Fitting an antibody Fv to an AraC family ligand-binding domain

The starting design was an antibody Fv set against an AraC family ligand binding domain-containing protein from Alphaproteobacteria. All structures and outcomes here were computed, not measured.

Target: MSAIRRVRSSERVFSQIGGPPGTITVSRDVSTKESQSFGVSVGLFENCDMEWTVLYDEYMYILEGTLSLETREGTFDLEPGDGIWLPDGTWMVYRAEFARAVIVVEPVNWREIHGYE

Starting design: VH: DVQLQESGPSLVKPSQTLSLTCSVTGDSIINRGWSWIRKFPGNRLEYMGYVGKNGYTYYNPSLKSRISITRDTSKNQYYLDLNSVTTEDTATYYCANRYLDYWGQGTLVTVSA VL: DIVLTQSPATLSVTPGNSVSLSCRASQSVSRLLHWYQQKSHESPRLLIKAAKKLESGIPSRFSGSGSGTDFTLSINSVETEDFGMYFCQQFSREIYTFGGGTKLEIK

Co-folded model of the target and the binder:
């Protein structure tokens, strides 16, 4: 059994995964180092307008700010306390002036599965 | 390890529905998404669509409402239905996993009067 | 739709020589591009994942490079079993698309 590991807010280190324009940065609380199933990150969306297709199942929960997701099914505006399910293969555009969200993905090793770095 | 096998008619008349089955062995179909692809005479490949782990489907807009991909988890099979076929639907049809890492053997379907 | 243009359409080579196959995308697909081989009477076989990652079981004489819009599949010292069709495929958009293929044939 892997040891229980607390992630303190003050110890997170964010790295950029998106932009320009703006930035999308993440800190991975649960990665392949801890998990064989889910990954969990905290994401910061700042002045962003990023097109992406998820190669995994994704759930997002908004902690702060607002996040707009344009999809083929329409545009979803998310406020603090809102969540959204994004099935594997969904195309979208992330737009925000500022948002902070919890991001859950499955499988956590999607980069390895798809040969993505 | 995981194997895919297409089955169905090799000849379909114009205006009919082309129906194919993909039988999956070596894994349960609820664990992954699954795709259909076709290869026309002249080596042109076309992605047709998929069914996801949760039953969510996505279809190539070029096929619009003619296509349906369904599954039967108790038989470990998924299906392609293509309505209102014409001779231009003559192709070798393949099943594959969601991201096309591995493919079935393919089955040639000829649409002819 | 993202159009993938492969060149050349046909490439004649003597076994033992090396070749490069080109795939160009009409807009950026980042690294989200696969390479396939299809020999006569066989289904497509994945060679290279995400532009660069050699698939398990594929000989090391195959390699891939590129990102964005320009991609290359290289085969060092072509062997007789390498003759057949080669396709690129993007998975950057929900509607995957394929290149028109390059036929690798004996000179």
């Amino acid at each position: 059994m892997s040891a229980i590991r607390r992630v303190r807010s003050s110890e997170r280190v964010f790295s950029q995964i998106g932009g320009p324009p703006g930035t999308i940065t993440v800190s991975r609380d649960v990665s392949t180092k801890e998990s064989q199933s889910f990954g969990v990150s905290v994401g910061l969306f700042e002045n962003c307008d990023m097109e992406w297709t998820v190669l995994y199942d994704e759930y997002m929960y908004i902690l702060e700010g607002t996040l707009s997701l344009e999809t083929r099914e329409g545009t979803f505006d998310l406020e603090p306390g809102d969540g959204i399910w994004l099935p594997d293969g969904t195309w979208m555009v992330y737009r925000a002036e500022f948002a902070r969200a919890v991001i859950v993905v499955e499988p956590v090793n999607w980069r390895e599965i798809h040969g993505y770095e | 390890d995981v194997q895919l096998q297409e089955s169905g008619p090799s000849l379909v008349k114009p205006s009919q529905t082309l129906s194919l089955t993909c039988s999956v062995t070596g894994d349960s179909i609820i664990n992954r998404g699954w795709s259909w692809i076709r290869k026309f005479p002249g080596n042109r490949l076309e992605y047709m669509g998929y069914v996801g782990k949760n039953g969510y489907t996505y279809y190539n807009p070029s096929l619009k409402s003619r296509i349906s991909i369904t599954r039967d988890t108790s038989k470990n099979q998924y299906y392609l239905d293509l309505n209102s076929v014409t001779t231009e639907d003559t192709a070798t049809y393949y099943c594959a996993n969601r991201y096309l890492d591995y493919w079935g053997q393919g089955t040639l379907v000829t649409v002819s009067a | 739709d993202i159009v993938l243009t492969q060149s050349p359409a046909t490439l004649s080579v003597t076994p033992g020589n090396s070749v490069s196959l080109s795939c160009r995308a009409s807009q950026s697909v980042s690294r989200l591009l696969h390479w396939y081989q299809q020999k006569s009477h066989e289904s497509p076989r994945l060679l290279i994942k995400a532009a660069k990652k050699l698939e398990s079981g594929i000989p090391s004489r195959f390699s891939g490079s590129g990102s964005g819009t320009d991609f290359t599949l290289s085969i060092n010292s072509v062997e007789t079993e390498d003759f057949g069709m080669y396709f690129c495929q993007q998975f950057s958009r929900e509607i995957y698309t394929f290149g028109g293929g390059t036929k690798l044939e004996i000179k």

HC and LC mark the binder's heavy and light chains, each numbered sequentially, and residues without a prefix are the target's.

The Fv sat across several strands and loops and a short helix near the target's C-terminus. HC Y99, in CDR-H3, lay against L55, D88 and H114 and hydrogen bonded to D88 and the V54 backbone. HC R98 and HC Y50 reached the D88 backbone, while HC K53 formed salt bridges with D57 and E106. The light chain covered I113 to Y116 with CDR-L1, CDR-L2 and a framework lysine. In CDR-L3, LC R93 paired with E51 and LC E94 with R72. Each new design was made from the best so far, the incumbent, and compared with it.

The first design combined LC K49D and LC S92F, and its predicted affinity fell far below the incumbent's. The framework lysine had hydrogen bonded to the I113 backbone and rested against H114, while the CDR-L3 serine had bonded to T53 through its own backbone. Aspartate is shorter than lysine and cannot donate to a carbonyl, and phenylalanine adds considerable bulk. No reliable pose emerged, and the loss could not be assigned to either replacement alone.

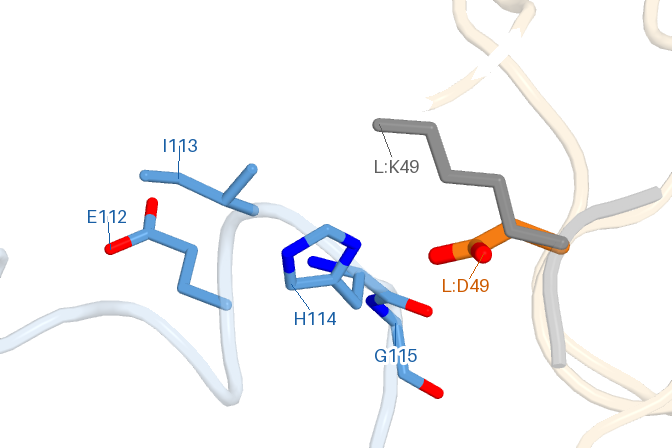
LC K49D laid onto the earlier pose near I113, H114 and G115, with the old side chain gray, the new one orange and target residues blue. These views use one predicted model apiece and draw its polar contacts as dashes; the text follows the consensus of the predictions, so the two can differ.

The binder bearing HC R98N and LC E94D was predicted to hold the target far less well than the incumbent. Besides its salt bridge to R72, the glutamate had touched T90 and W91 and bonded to the W91 backbone. Both replacements shortened a polar side chain, so the D88 backbone or R72 may have fallen out of reach. The complex could not be placed with confidence, and the two effects were not separable.

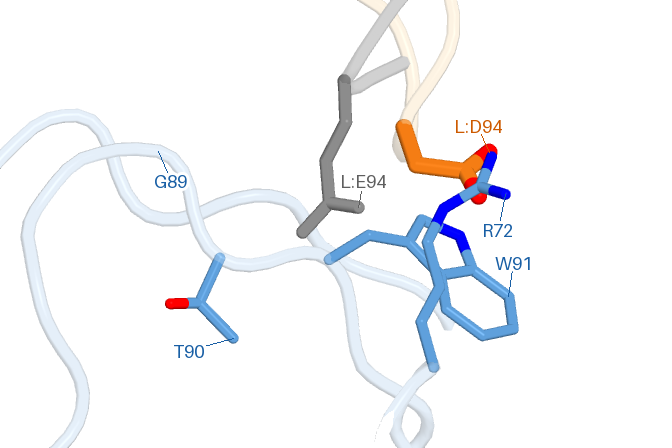
LC E94D laid onto the earlier pose, with R72, G89, T90 and W91.

For HC Y99E, the computed verdict was much worse. The tyrosine had supplied both a ring against L55 and H114 and a hydrogen bond to D88. There was no dependable pose to inspect, but glutamate removes that ring and would bring a negative charge close to D88, a plausible double penalty.

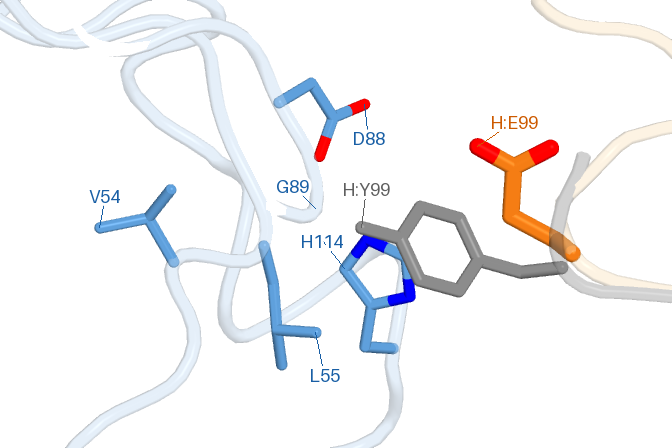
HC Y99E laid onto the earlier pose, with V54, L55, D88, G89 and H114.

Carrying LC R31I, the Fv was expected to be a far weaker binder than the incumbent. This CDR-L1 arginine had bonded to the G115 backbone and lain along Y116. Isoleucine offers a hydrophobic surface but neither the reach nor a side-chain donor, which may be why the model found no convincing placement.

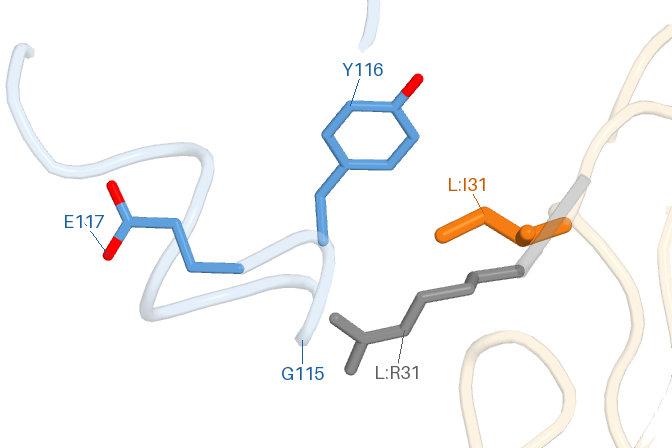
LC R31I, with G115, Y116 and E117.

The sequence containing HC Y99L bound much more loosely in the prediction. Leucine might suit the neighboring L55, but it lacks the flat ring and the hydroxyl that could bond to D88. The pose was again uncertain, and the result suggested that hydrophobicity alone was not enough here.

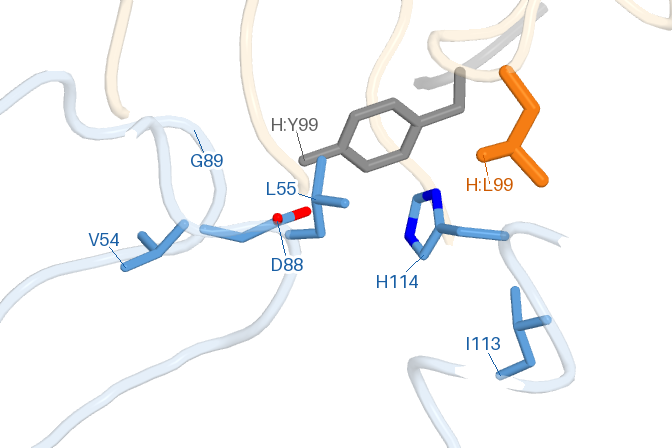
HC Y99L, with V54, L55, D88, G89, I113 and H114.

With LC S30Y, predicted affinity roughly matched the incumbent's. The CDR-L1 serine had hydrogen bonded to Y116, whereas the tyrosine lay against E51 and bonded to its backbone. LC R93 also came close to the like-charged R72, so gains and losses may have cancelled. The replacement was not kept.

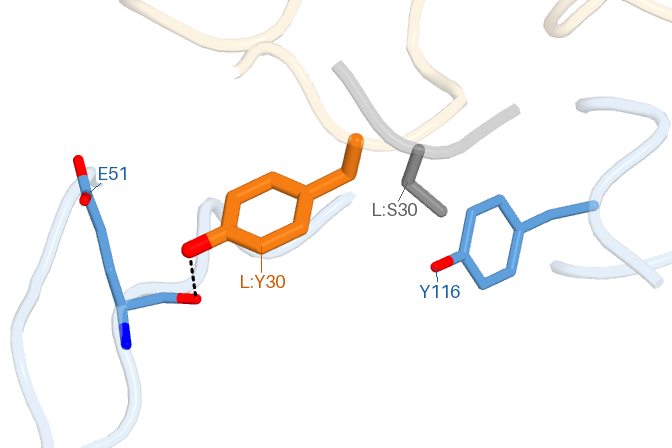
LC S30Y, with E51 and Y116.

The design bearing HC N54E was predicted to stick far less well than the incumbent, and gave no trustworthy pose. This CDR-H2 asparagine had only grazed W85, so its contacts did not explain the size of the loss. One possibility is that an extra acid was unwelcome beside HC K53 and its acidic partners, D57 and E106.

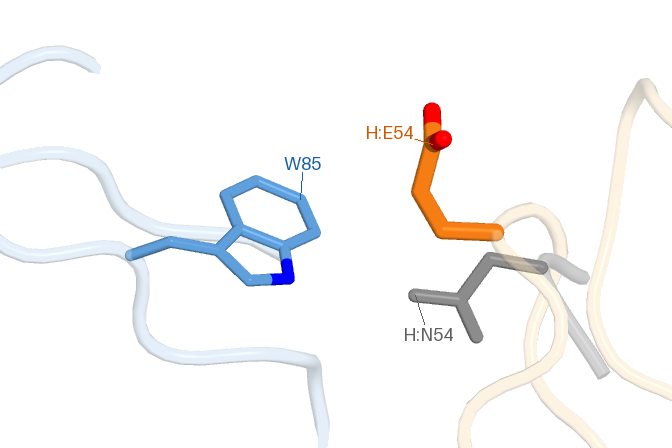
HC N54E, with W85.

LC K53Y came out far worse in the calculation. This CDR-L2 lysine had rested against G115, where the target presents essentially bare backbone. A rigid ring may fit there less easily than a flexible chain, and the positive charge was lost too, but without a settled pose neither explanation could be checked.

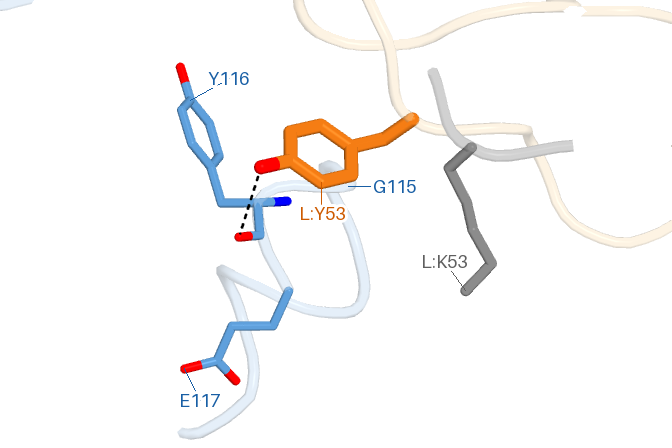
LC K53Y, with G115, Y116 and E117.

With HC Y99W, the Fv was probably a much weaker binder than the incumbent, the model again yielding no firm placement. Tryptophan is aromatic and can donate a hydrogen bond, but it is wider and its donor sits elsewhere. The site between L55, D88 and H114 therefore seemed to need tyrosine's particular shape and polar tip.

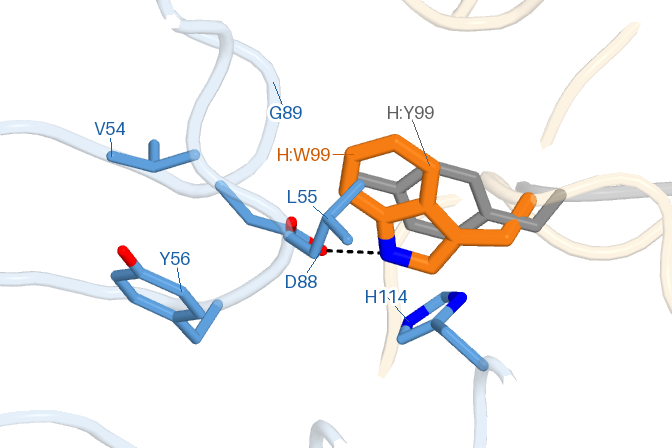
HC Y99W, with V54, L55, Y56, D88, G89 and H114.

The sequence containing LC S30Q was predicted to bind more tightly, and it became the incumbent. Glutamine traded the serine's hydrogen bond to Y116 for one to E51. Tyrosine had also reached E51 without a net gain, so the advantage may have lain in making that contact with a slimmer, more flexible side chain.

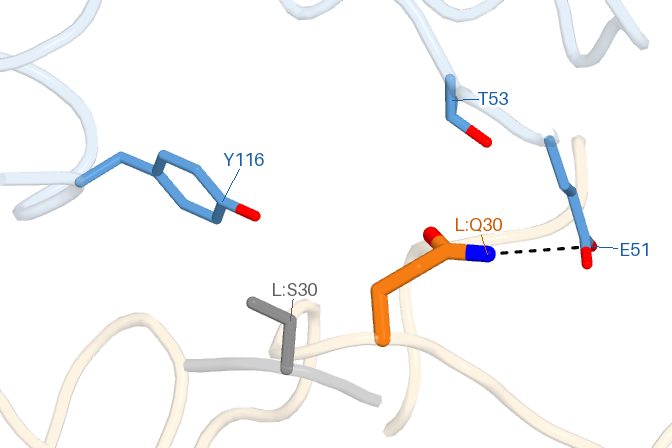
LC S30Q, with E51, T53 and Y116.

Adding HC Y99R to this incumbent lowered the predicted affinity sharply. Here the tyrosine had kept its contacts with L55, D88 and H114 and bonded to the G89 backbone. Arginine might have paired with D88, but instead it lay against I113 and H114 and bonded to the I113 backbone. HC R98 lost its bond to D88 as well. New contacts from LC Q30 to W52 and the E51 backbone, and from LC R31 to the E117 backbone, apparently could not make up for letting go of L55 and D88.

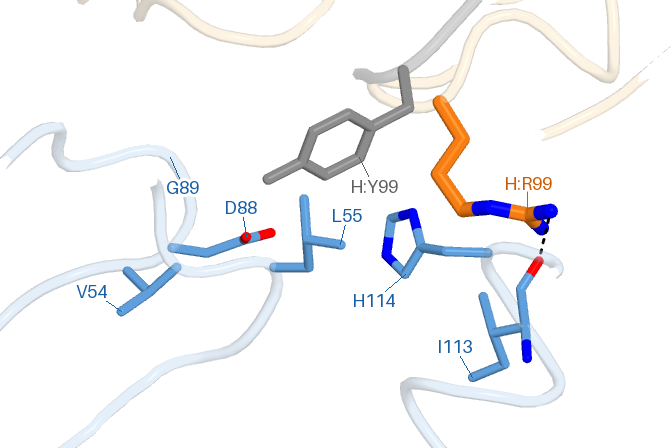
HC Y99R, with V54, L55, D88, G89, I113 and H114.

The binder bearing HC I30T and LC L32M was modelled as holding the target better than the incumbent, and both replacements were carried forward. HC position 30, in CDR-H1, made no consistent contact before or after. In CDR-L1, the leucine had touched T53 and Y116, while the longer, unbranched methionine lay across W52, T53 and L55. LC Q30 also met W52 and LC A50 met Y116, although HC Y99 lost its bond to G89. Better packing along the strand is a reasonable interpretation, but neither replacement was tested alone.

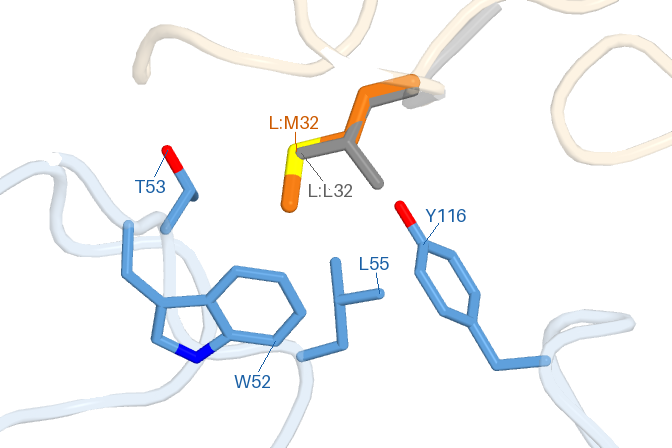
LC L32M, with W52, T53, L55 and Y116.

For HC D101F, the computed result was better again, making it the new incumbent. The CDR-H3 aspartate had made no lasting contact with the target, whereas phenylalanine settled against I113 and H114 in the short helix. An aliphatic side chain and an imidazole are natural partners for an aromatic ring, and the gain probably came from covering them without giving up an existing contact.

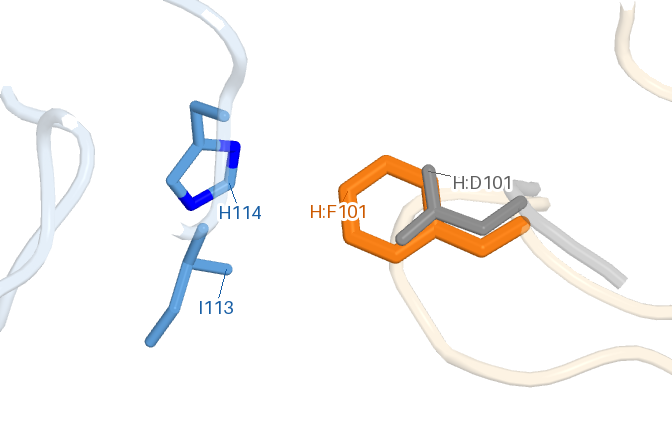
HC D101F, with I113 and H114.

Carrying LC S92L, the Fv was expected to bind about as well as the incumbent, which stayed in place. The bond to T53 survived, as a main-chain interaction can, and leucine added contact with E51. LC F91 gained Y116 and LC E94 gained T90, but LC M32 lost T53 and HC R98 moved its bond from the D88 backbone to that of G89. The contacts seemed to have been redistributed with little net benefit.

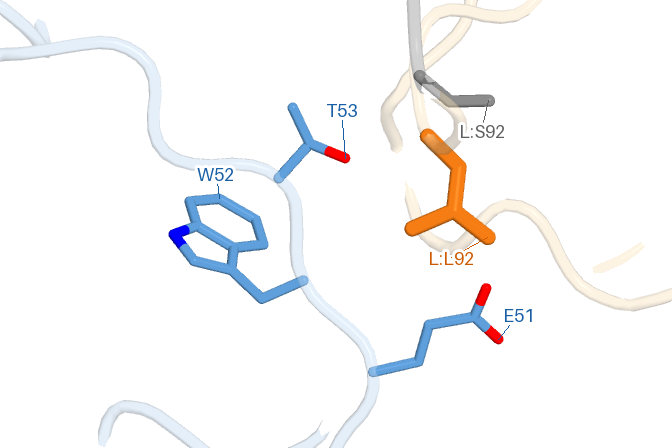
LC S92L, with E51, W52 and T53.

The sequence containing LC S92R was predicted to bind more loosely and was not kept. Arginine preserved the backbone bond to T53 and formed a salt bridge with E51. However, LC Q30 lost its bond to the E51 backbone, LC M32 lost T53 and HC R98 lost D88. Since LC R93 already paired with E51, another arginine may have added too little to pay for disturbing these contacts.

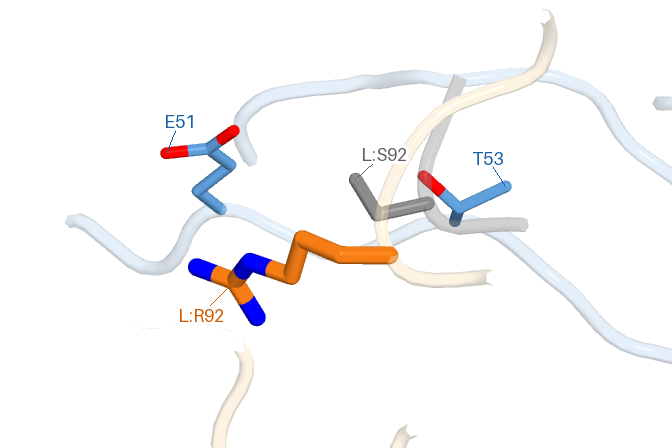
LC S92R, with E51 and T53.

The best design overall carried HC I30T, HC D101F, LC S30Q and LC L32M. Its modelled interface was confident, and it was predicted to bind far better than the starting design.

Final design: VH: DVQLQESGPSLVKPSQTLSLTCSVTGDSITNRGWSWIRKFPGNRLEYMGYVGKNGYTYYNPSLKSRISITRDTSKNQYYLDLNSVTTEDTATYYCANRYLFYWGQGTLVTVSA VL: DIVLTQSPATLSVTPGNSVSLSCRASQSVQRMLHWYQQKSHESPRLLIKAAKKLESGIPSRFSGSGSGTDFTLSINSVETEDFGMYFCQQFSREIYTFGGGTKLEIK

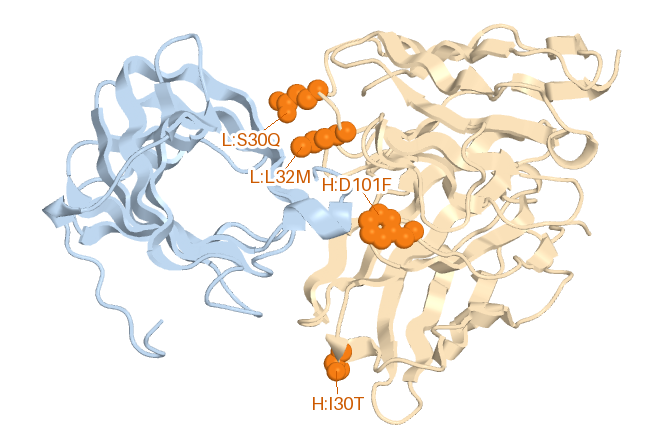
The whole final complex, with the target pale blue, the binder pale orange and the side chains that differ from the start as orange spheres.

Against this target, the predictions favor tyrosine at HC 99, spanning L55, D88 and H114, where acidic, basic, aliphatic and larger aromatic replacements all fared badly. They favor an aromatic ring at HC 101 over I113 and H114, a slim polar side chain at LC 30 reaching E51 and, less certainly, a flexible hydrophobic one at LC 32 along W52 to L55. Long basic side chains at LC 31 and LC 53 suit the backbone around G115. The best model also retained LC K49 at I113, HC R98 at D88, and the salt bridges of HC K53 to D57 and E106, LC R93 to E51 and LC E94 to R72, though none was probed alone. The predictions argue against shortening these long polar side chains, placing an acid at HC 54 or HC 99, or adding a salt bridge from LC 92 at the expense of neighboring contacts. Serine suffices at that position, where the backbone makes the bond to T53.